# A nanobody against a FaeA-like protein

The site on this FaeA-like protein from Enterobacterales mixes hydrophobic side chains with polar loops and exposed backbone. The chemical problem was to cover the nonpolar surface without leaving nearby polar groups short of hydrogen-bond partners. All structures were predicted, and each effect described here rests on a computed assessment of the interface, not on a measurement.

Target sequence: MAELKVTRRESLRLQHALLIALQQLAPSVTNNRLPPQTSWPSTRQLAMALDIGIYRARYLLLDMVRKNHVVVSNSAVNNSLRWFPIEKTIPSPADNSLPDKVINK

Starting nanobody: EVQLVESGGGLVQPGGSLRLSCAASGSISGINFMAWYRQAPGKGRELVAGIFSSGLTNYADSVKGRFTISRDNAKNTLYLQMNSLRPEDTAVYYCAFSRTNSLMASSADYWGQGTLVTVSS

In silico complex, binder last:
Amino acid sequence: MAELKVTRRESLRLQHALLIALQQLAPSVTNNRLPPQTSWPSTRQLAMALDIGIYRARYLLLDMVRKNHVVVSNSAVNNSLRWFPIEKTIPSPADNSLPDKVINK
Amino acid sequence: EVQLVESGGGLVQPGGSLRLSCAASGSISGINFMAWYRQAPGKGRELVAGIFSSGLTNYADSVKGRFTISRDNAKNTLYLQMNSLRPEDTAVYYCAFSRTNSLMASSADYWGQGTLVTVSS
């Protein structure tokens, strides 16, 4: 019970950090059209930015797709799925503790 | 219970135009992504164009500048305007509606039965 609640809170914090990393890495939308999928951040890039495993990053990103915060590419591009932020902000968890590894410096 | 019905396919000469339509035969809620996929003989199914509930669009590189996706929310209808058609565009075209922001065909919740487009001289 308490363990599951802590895990959900940590997942929300990581998803917030993933959205920030996506917004920093993804190219801009022009003419209301998404940029080429080859230019979207890869799972590997996002996993490295947060210093988490690729499978954990993919799991969290797929959950963000279900929540309609993120778009996933129609197939792997250079052996990795690609991700693009569709929503500018995710509602913050109660105490906004972001991983230090996803910061401006 | 909900069916998507494509129309507008046919035989056209290279350089010609066609307009595909896709209408839902029932009430649908929670759709975030509507798209056209195509499948040529001996090939996998590929995304052609998609439109999100936000109005954002995505196009395959092979069709950019030639195809335009649009929708009519009042009629719950999806369109694909296909200009400057080439023999390589020959395929069965399928419309698909999805509740998630996934471009993957496997994530689509509703499919049409397809409409054949043949581009041949």

Numbering runs sequentially along each chain, without an antibody scheme. Initially, the binder's CDR2 lay against the target loop from Asn32 to Leu34, while CDR3 paired with the target strand at Val72. Each design was made from the running best and compared with it.

## The CDR2 backbone and the CDR3 contacts

Thr57Ser left computed binding about the same. Serine kept the hydrogen bonds to target Asn32 and Leu34, so threonine's methyl group seemed to add little. Thr57 stayed.

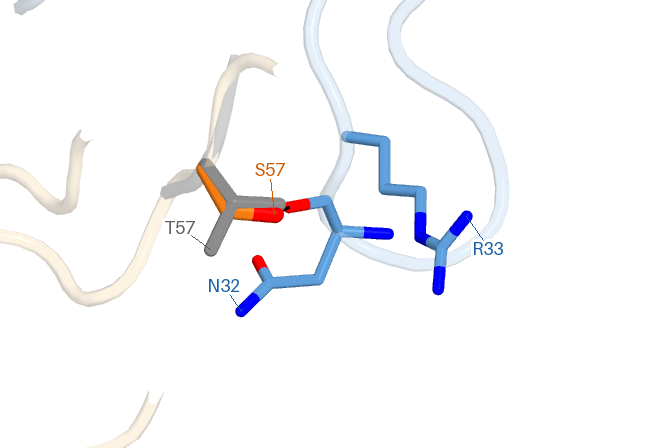
Thr57Ser near target Asn32 and Arg33, with the old side chain gray, the new one orange and target residues blue. The close-ups each come from a single predicted structure, whose polar contacts are dashed; the text counts only contacts that most of the models share.

With Asn101Phe/Ser107Asp, computed binding went up, giving a new running best. Phe101 gave up asparagine's hydrogen bonds to target Asn68 and Val72, but packed against Asn68, Val71 and now Ile86. Binder Ser54 also gained a hydrogen bond to the target's Thr89 backbone. Position 107 made no lasting contact either way, though this design could not separate the two mutations.

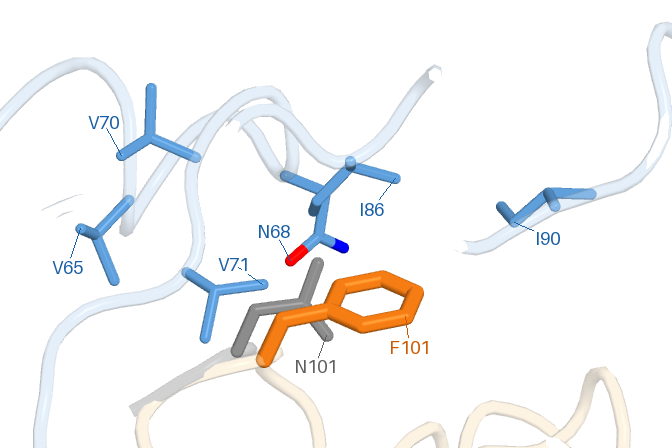
Asn101Phe with target Asn68, Val70, Val71 and Ile86.

Asn58Asp/Met104Phe made no real difference to computed binding and was set aside. Asp58 traded packing on target Leu34 for a hydrogen bond to Gln37, while Phe104 added target Ser75 to methionine's contacts. Both mutations may have been neutral, or they may have cancelled.

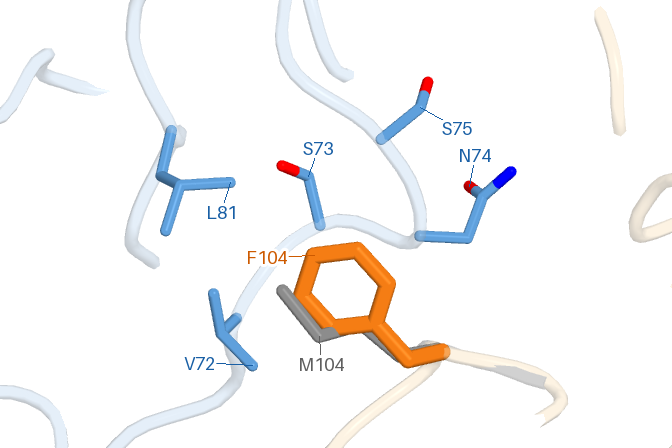
Met104Phe with target Val72, Asn74, Ser75 and Leu81.

## CDR2 and the target loop

Computed binding rose with Leu56Phe, which was carried forward. The ring kept target Val29, Asn32 and Thr89, left Arg33 and Leu34, and reached Ile90 and Pro91. That new nonpolar contact may have outweighed the loss of hydrogen bonds from binder Gly55 and Thr57 to target Asn32.

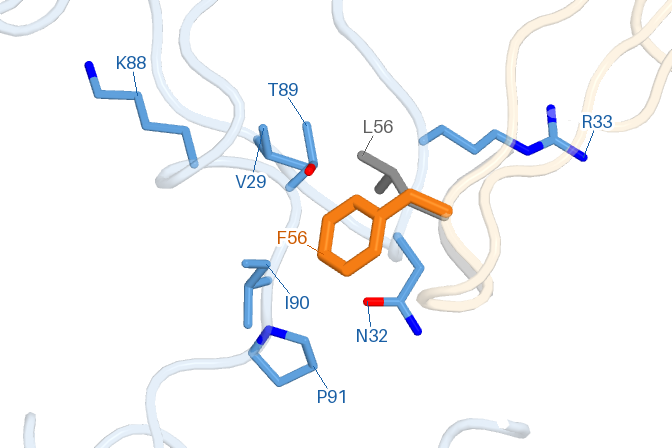
Leu56Phe with target Val29, Asn32, Thr89, Ile90 and Pro91.

Asn58Leu sent computed binding sharply down. Asparagine had only grazed target Leu34, Gln37 and Trp40, whereas leucine packed against Leu34. The contacts did not explain the drop, although a partly exposed position might suit a polar group better.

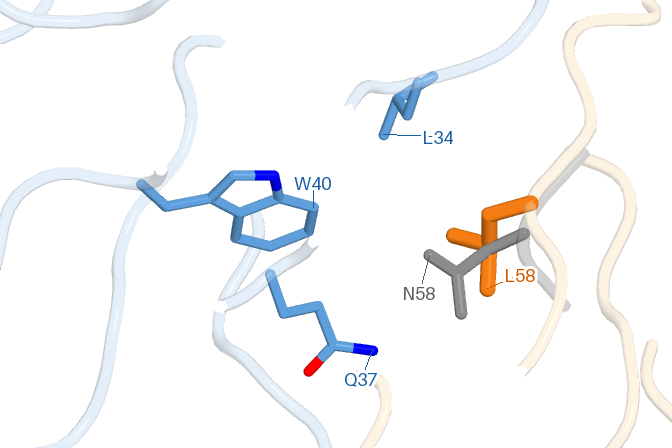
Asn58Leu with target Leu34, Gln37 and Trp40.

Phe52Leu also brought a steep fall in computed binding. Phenylalanine had bridged target Leu34, Val71 and Thr89, and with leucine the complex could not be placed reliably. The smaller side chain may have left too little packing in this background.

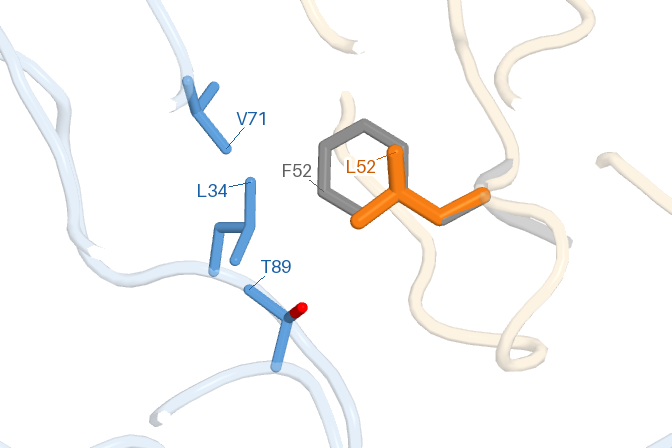
Phe52Leu, laid onto the earlier design's pose, with target Leu34, Val71 and Thr89.

## The CDR3 tip and the flanking loops

Computed binding went down with the reversion Phe101Asn. Asparagine recovered hydrogen bonds to target Asn68 and Val72 but lost Ile86, and the binder shifted, loosening CDR2 from target Thr89 and Pro91. Since Asp107 was still present, this isolated a benefit from Phe101, probably through its hydrophobic packing.

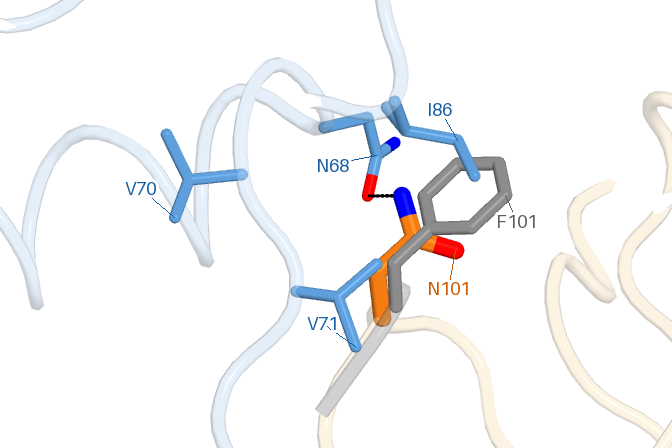
Phe101Asn with target Asn68, Val70, Val71 and Ile86.

Gly55Tyr lowered computed binding greatly. Both residues only brushed target Asn32, but the binding pose moved. Glycine may have allowed a CDR2 turn that tyrosine could not easily adopt.

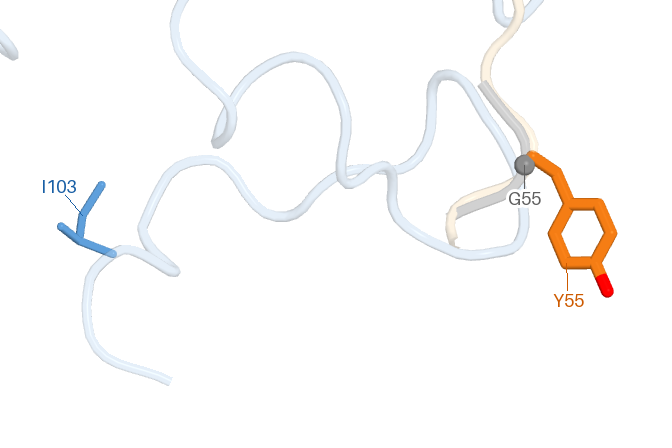
Gly55Tyr with target Ile103.

With Ser102Ile, computed binding dropped far below the running best. Serine had made only light contact with target Val65 and Val72, and the mutant had no dependable pose. A bulky, branched side chain may have crowded the approach to the strand.

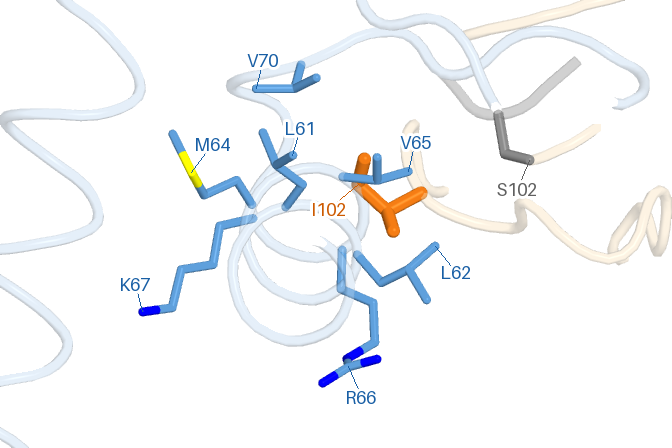
Ser102Ile, laid onto the earlier design's pose, with target Leu62, Val65, Arg66 and Val70.

Ser102Pro likewise took computed binding down a long way, again leaving the pose uncertain. Proline removes a backbone NH and restricts the loop. Both substitutions suggested that serine's small size and backbone freedom mattered more than its slight contacts.

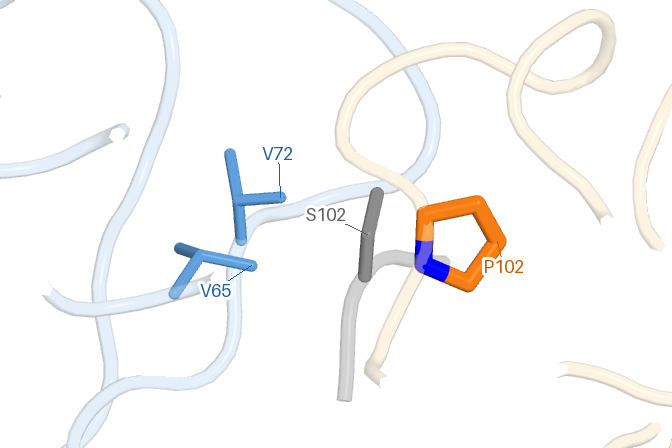
Ser102Pro, laid onto the earlier design's pose, with target Val65 and Val72.

In the binder's CDR1, Asn32Val reduced computed binding. Asparagine had lightly touched target Asn68, while valine held no regular contact. So small a difference hardly explained the result, and an effect on loop shape was possible.

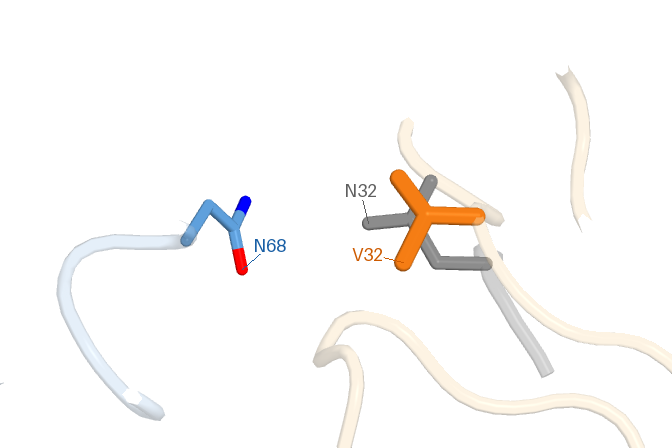
Binder Asn32Val with target Asn68.

A large decrease in computed binding followed Leu103Met. Leucine had packed against target Ser73 and Asn74 while its backbone paired with Val72, and methionine gave no trustworthy pose. Its flexible, unbranched chain may have anchored that pairing less well.

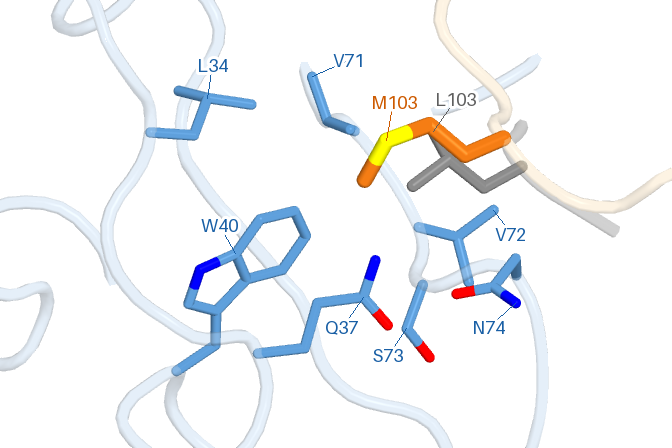
Leu103Met with target Trp40, Val71, Val72, Ser73 and Asn74.

## The patches around target Ile86 and Thr89

Phe56Tyr/Phe101Trp drove computed binding far down. Trp101 added target His69 and Val70 and a backbone bond to Val72, but the pose shifted. Tyr56 exchanged target Thr89, Ile90 and Pro91 for Leu34 and Ile86, and binder Phe52 and Ser54 also lost Thr89. The larger side chains may have displaced CDR2, though neither could be blamed alone.

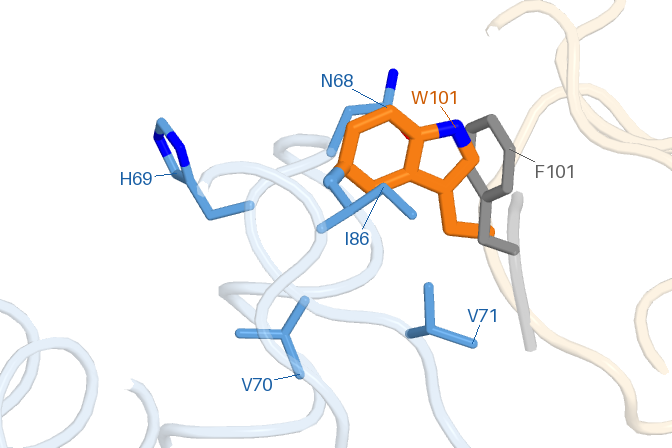
Phe101Trp with target Asn68, His69, Val70, Val71 and Ile86.

Computed binding fell heavily with Phe101Gly. Glycine only skimmed target Asn68, Val71 and Val72 and lost Ile86, and the binder again moved. As with asparagine, removing the ring apparently cost packing that helped orient the nanobody.

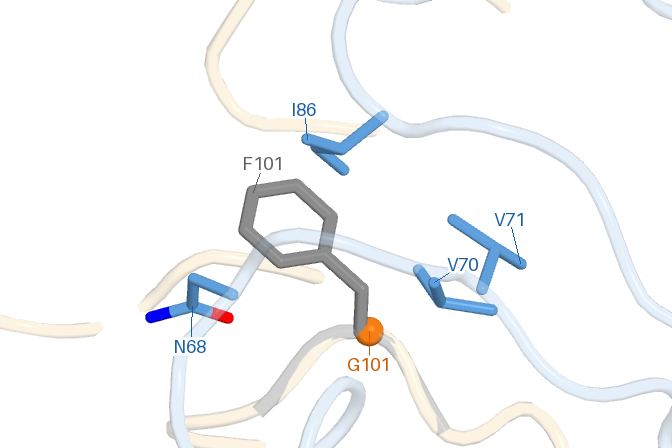
Phe101Gly with target Asn68, Val70, Val71 and Ile86.

Phe56Ile raised computed binding and became the running best. Isoleucine released target Ile90 and Pro91 and returned to Arg33 and Leu34, while binder Thr57 regained its hydrogen bond to the target's Asn32 backbone. The earlier leucine had touched the same residues, so isoleucine's advantage may have lain in its more constrained, beta-branched shape.

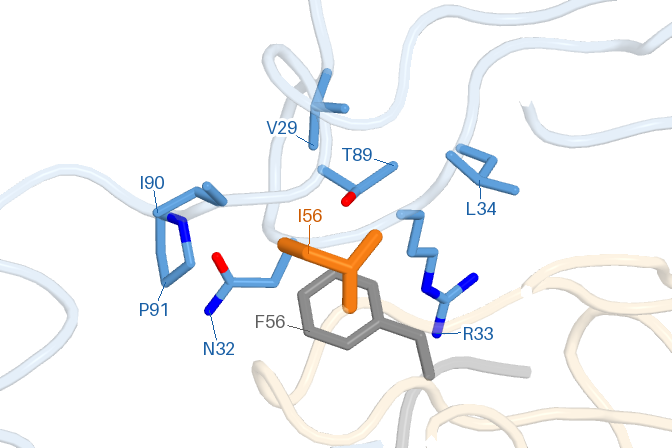
Phe56Ile with target Val29, Asn32, Arg33, Leu34, Thr89, Ile90 and Pro91.

## CDR2 between target Leu34 and Thr89

On the Ile56 background, Asn58Leu brought computed binding down. Both residues packed against target Leu34. Binder Leu103 gained packing, but binder Arg99 lost a backbone hydrogen bond to target Asn68. Leucine had now lost to asparagine in both backgrounds, consistent with a preference for a polar side chain.

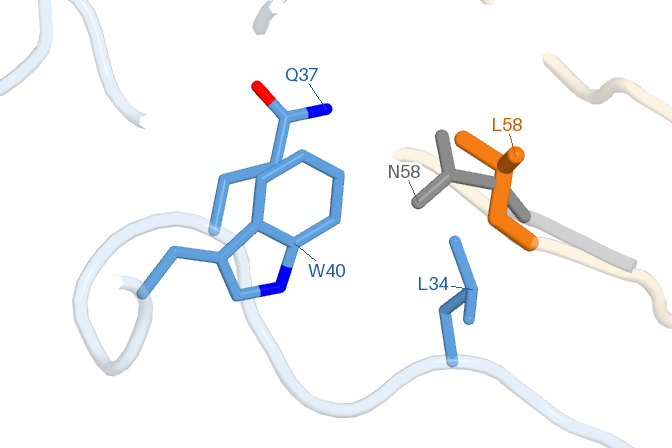
Asn58Leu with target Leu34, Gln37 and Trp40.

Ser54Phe cut computed binding severely. Serine's hydrogen bond to the target's Thr89 backbone gave way to ring packing on the same residue, and binder Arg99 again lost its bond to target Asn68. The ring probably covered a polar backbone group without satisfying it.

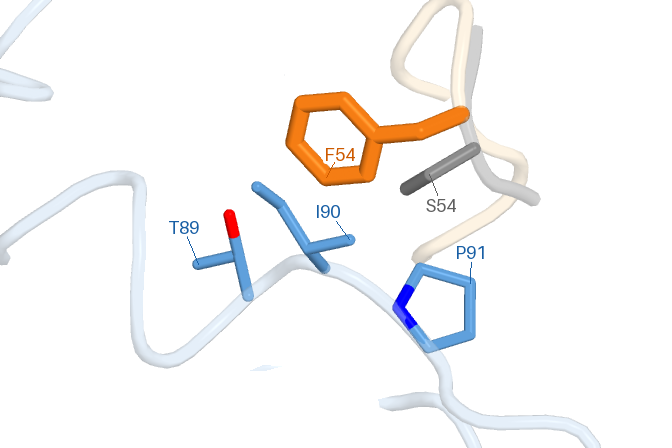
Ser54Phe with target Thr89, Ile90 and Pro91.

With Phe52Tyr/Leu103Gln, computed binding went down steeply, and no reliable pose emerged. Both mutations put polar groups where nonpolar side chains had packed, Phe52 against target Leu34, Val71 and Thr89, and Leu103 against Ser73 and Asn74. Either could have been responsible.

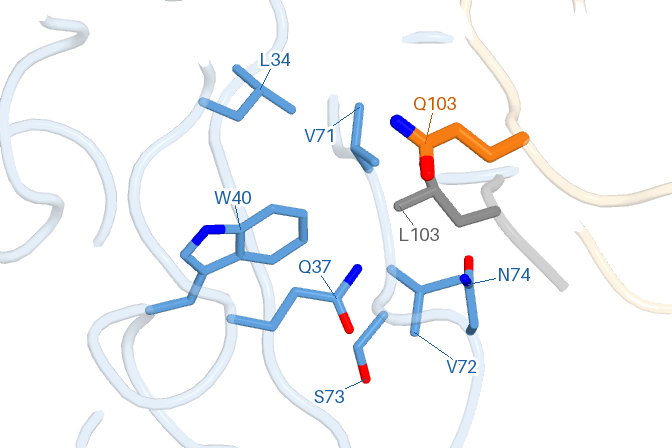
Leu103Gln with target Trp40, Val71, Val72, Ser73 and Asn74.

Phe52Leu, now alongside Ile56, increased computed binding and was kept. Leucine held target Leu34 and Thr89 but released Val71, which binder Leu103 picked up. Binder Phe101 gained a backbone bond to target Val72, and Met104 reached target Leu81, so the smaller residue may have let CDR3 settle closer. The same mutation had fared very badly with Phe56, suggesting that positions 52 and 56 were coupled.

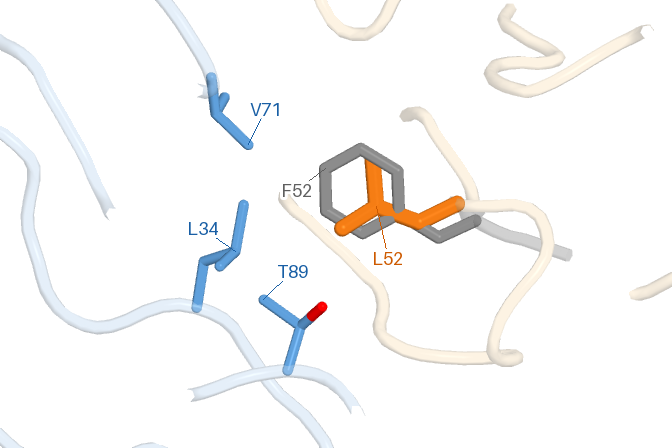
Phe52Leu with target Leu34, Val71 and Thr89.

## The whole interface

The best design overall carried Phe52Leu/Leu56Ile/Asn101Phe/Ser107Asp. Its computed binding was far above that of the start, and its interface was predicted with confidence.

Final nanobody: EVQLVESGGGLVQPGGSLRLSCAASGSISGINFMAWYRQAPGKGRELVAGILSSGITNYADSVKGRFTISRDNAKNTLYLQMNSLRPEDTAVYYCAFSRTFSLMASDADYWGQGTLVTVSS

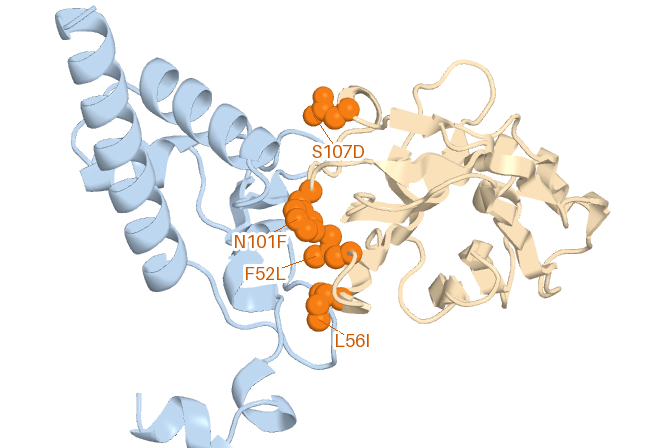
The final complex, with the target pale blue, the binder pale orange and side chains that differ from the start as orange spheres.

The predictions favored a binder with two backbone anchors surrounded by well-fitted hydrophobic side chains. In CDR2, threonine or serine at position 57 paired with target Asn32 and Leu34. Ile56 covered that loop and target Thr89, with Leu52 preferred once Ile56 was present. In CDR3, Phe101 and Leu103 paired with target Val72, the ring covering Val71 and Ile86, while Met104 packed against target Asn74 and Leu81.

Around these contacts, the predictions favored small or polar binder residues: Ser54 to hydrogen-bond with the target's Thr89 backbone, Gly55 in the turn, Ser102 beside the strand, and asparagine at 32 and 58. They disfavored hydrophobic replacements at those positions, loss of the ring at 101, and methionine at 103. Extra contacts alone were a poor guide to computed binding, and a side chain's value could reverse when a neighbor changed.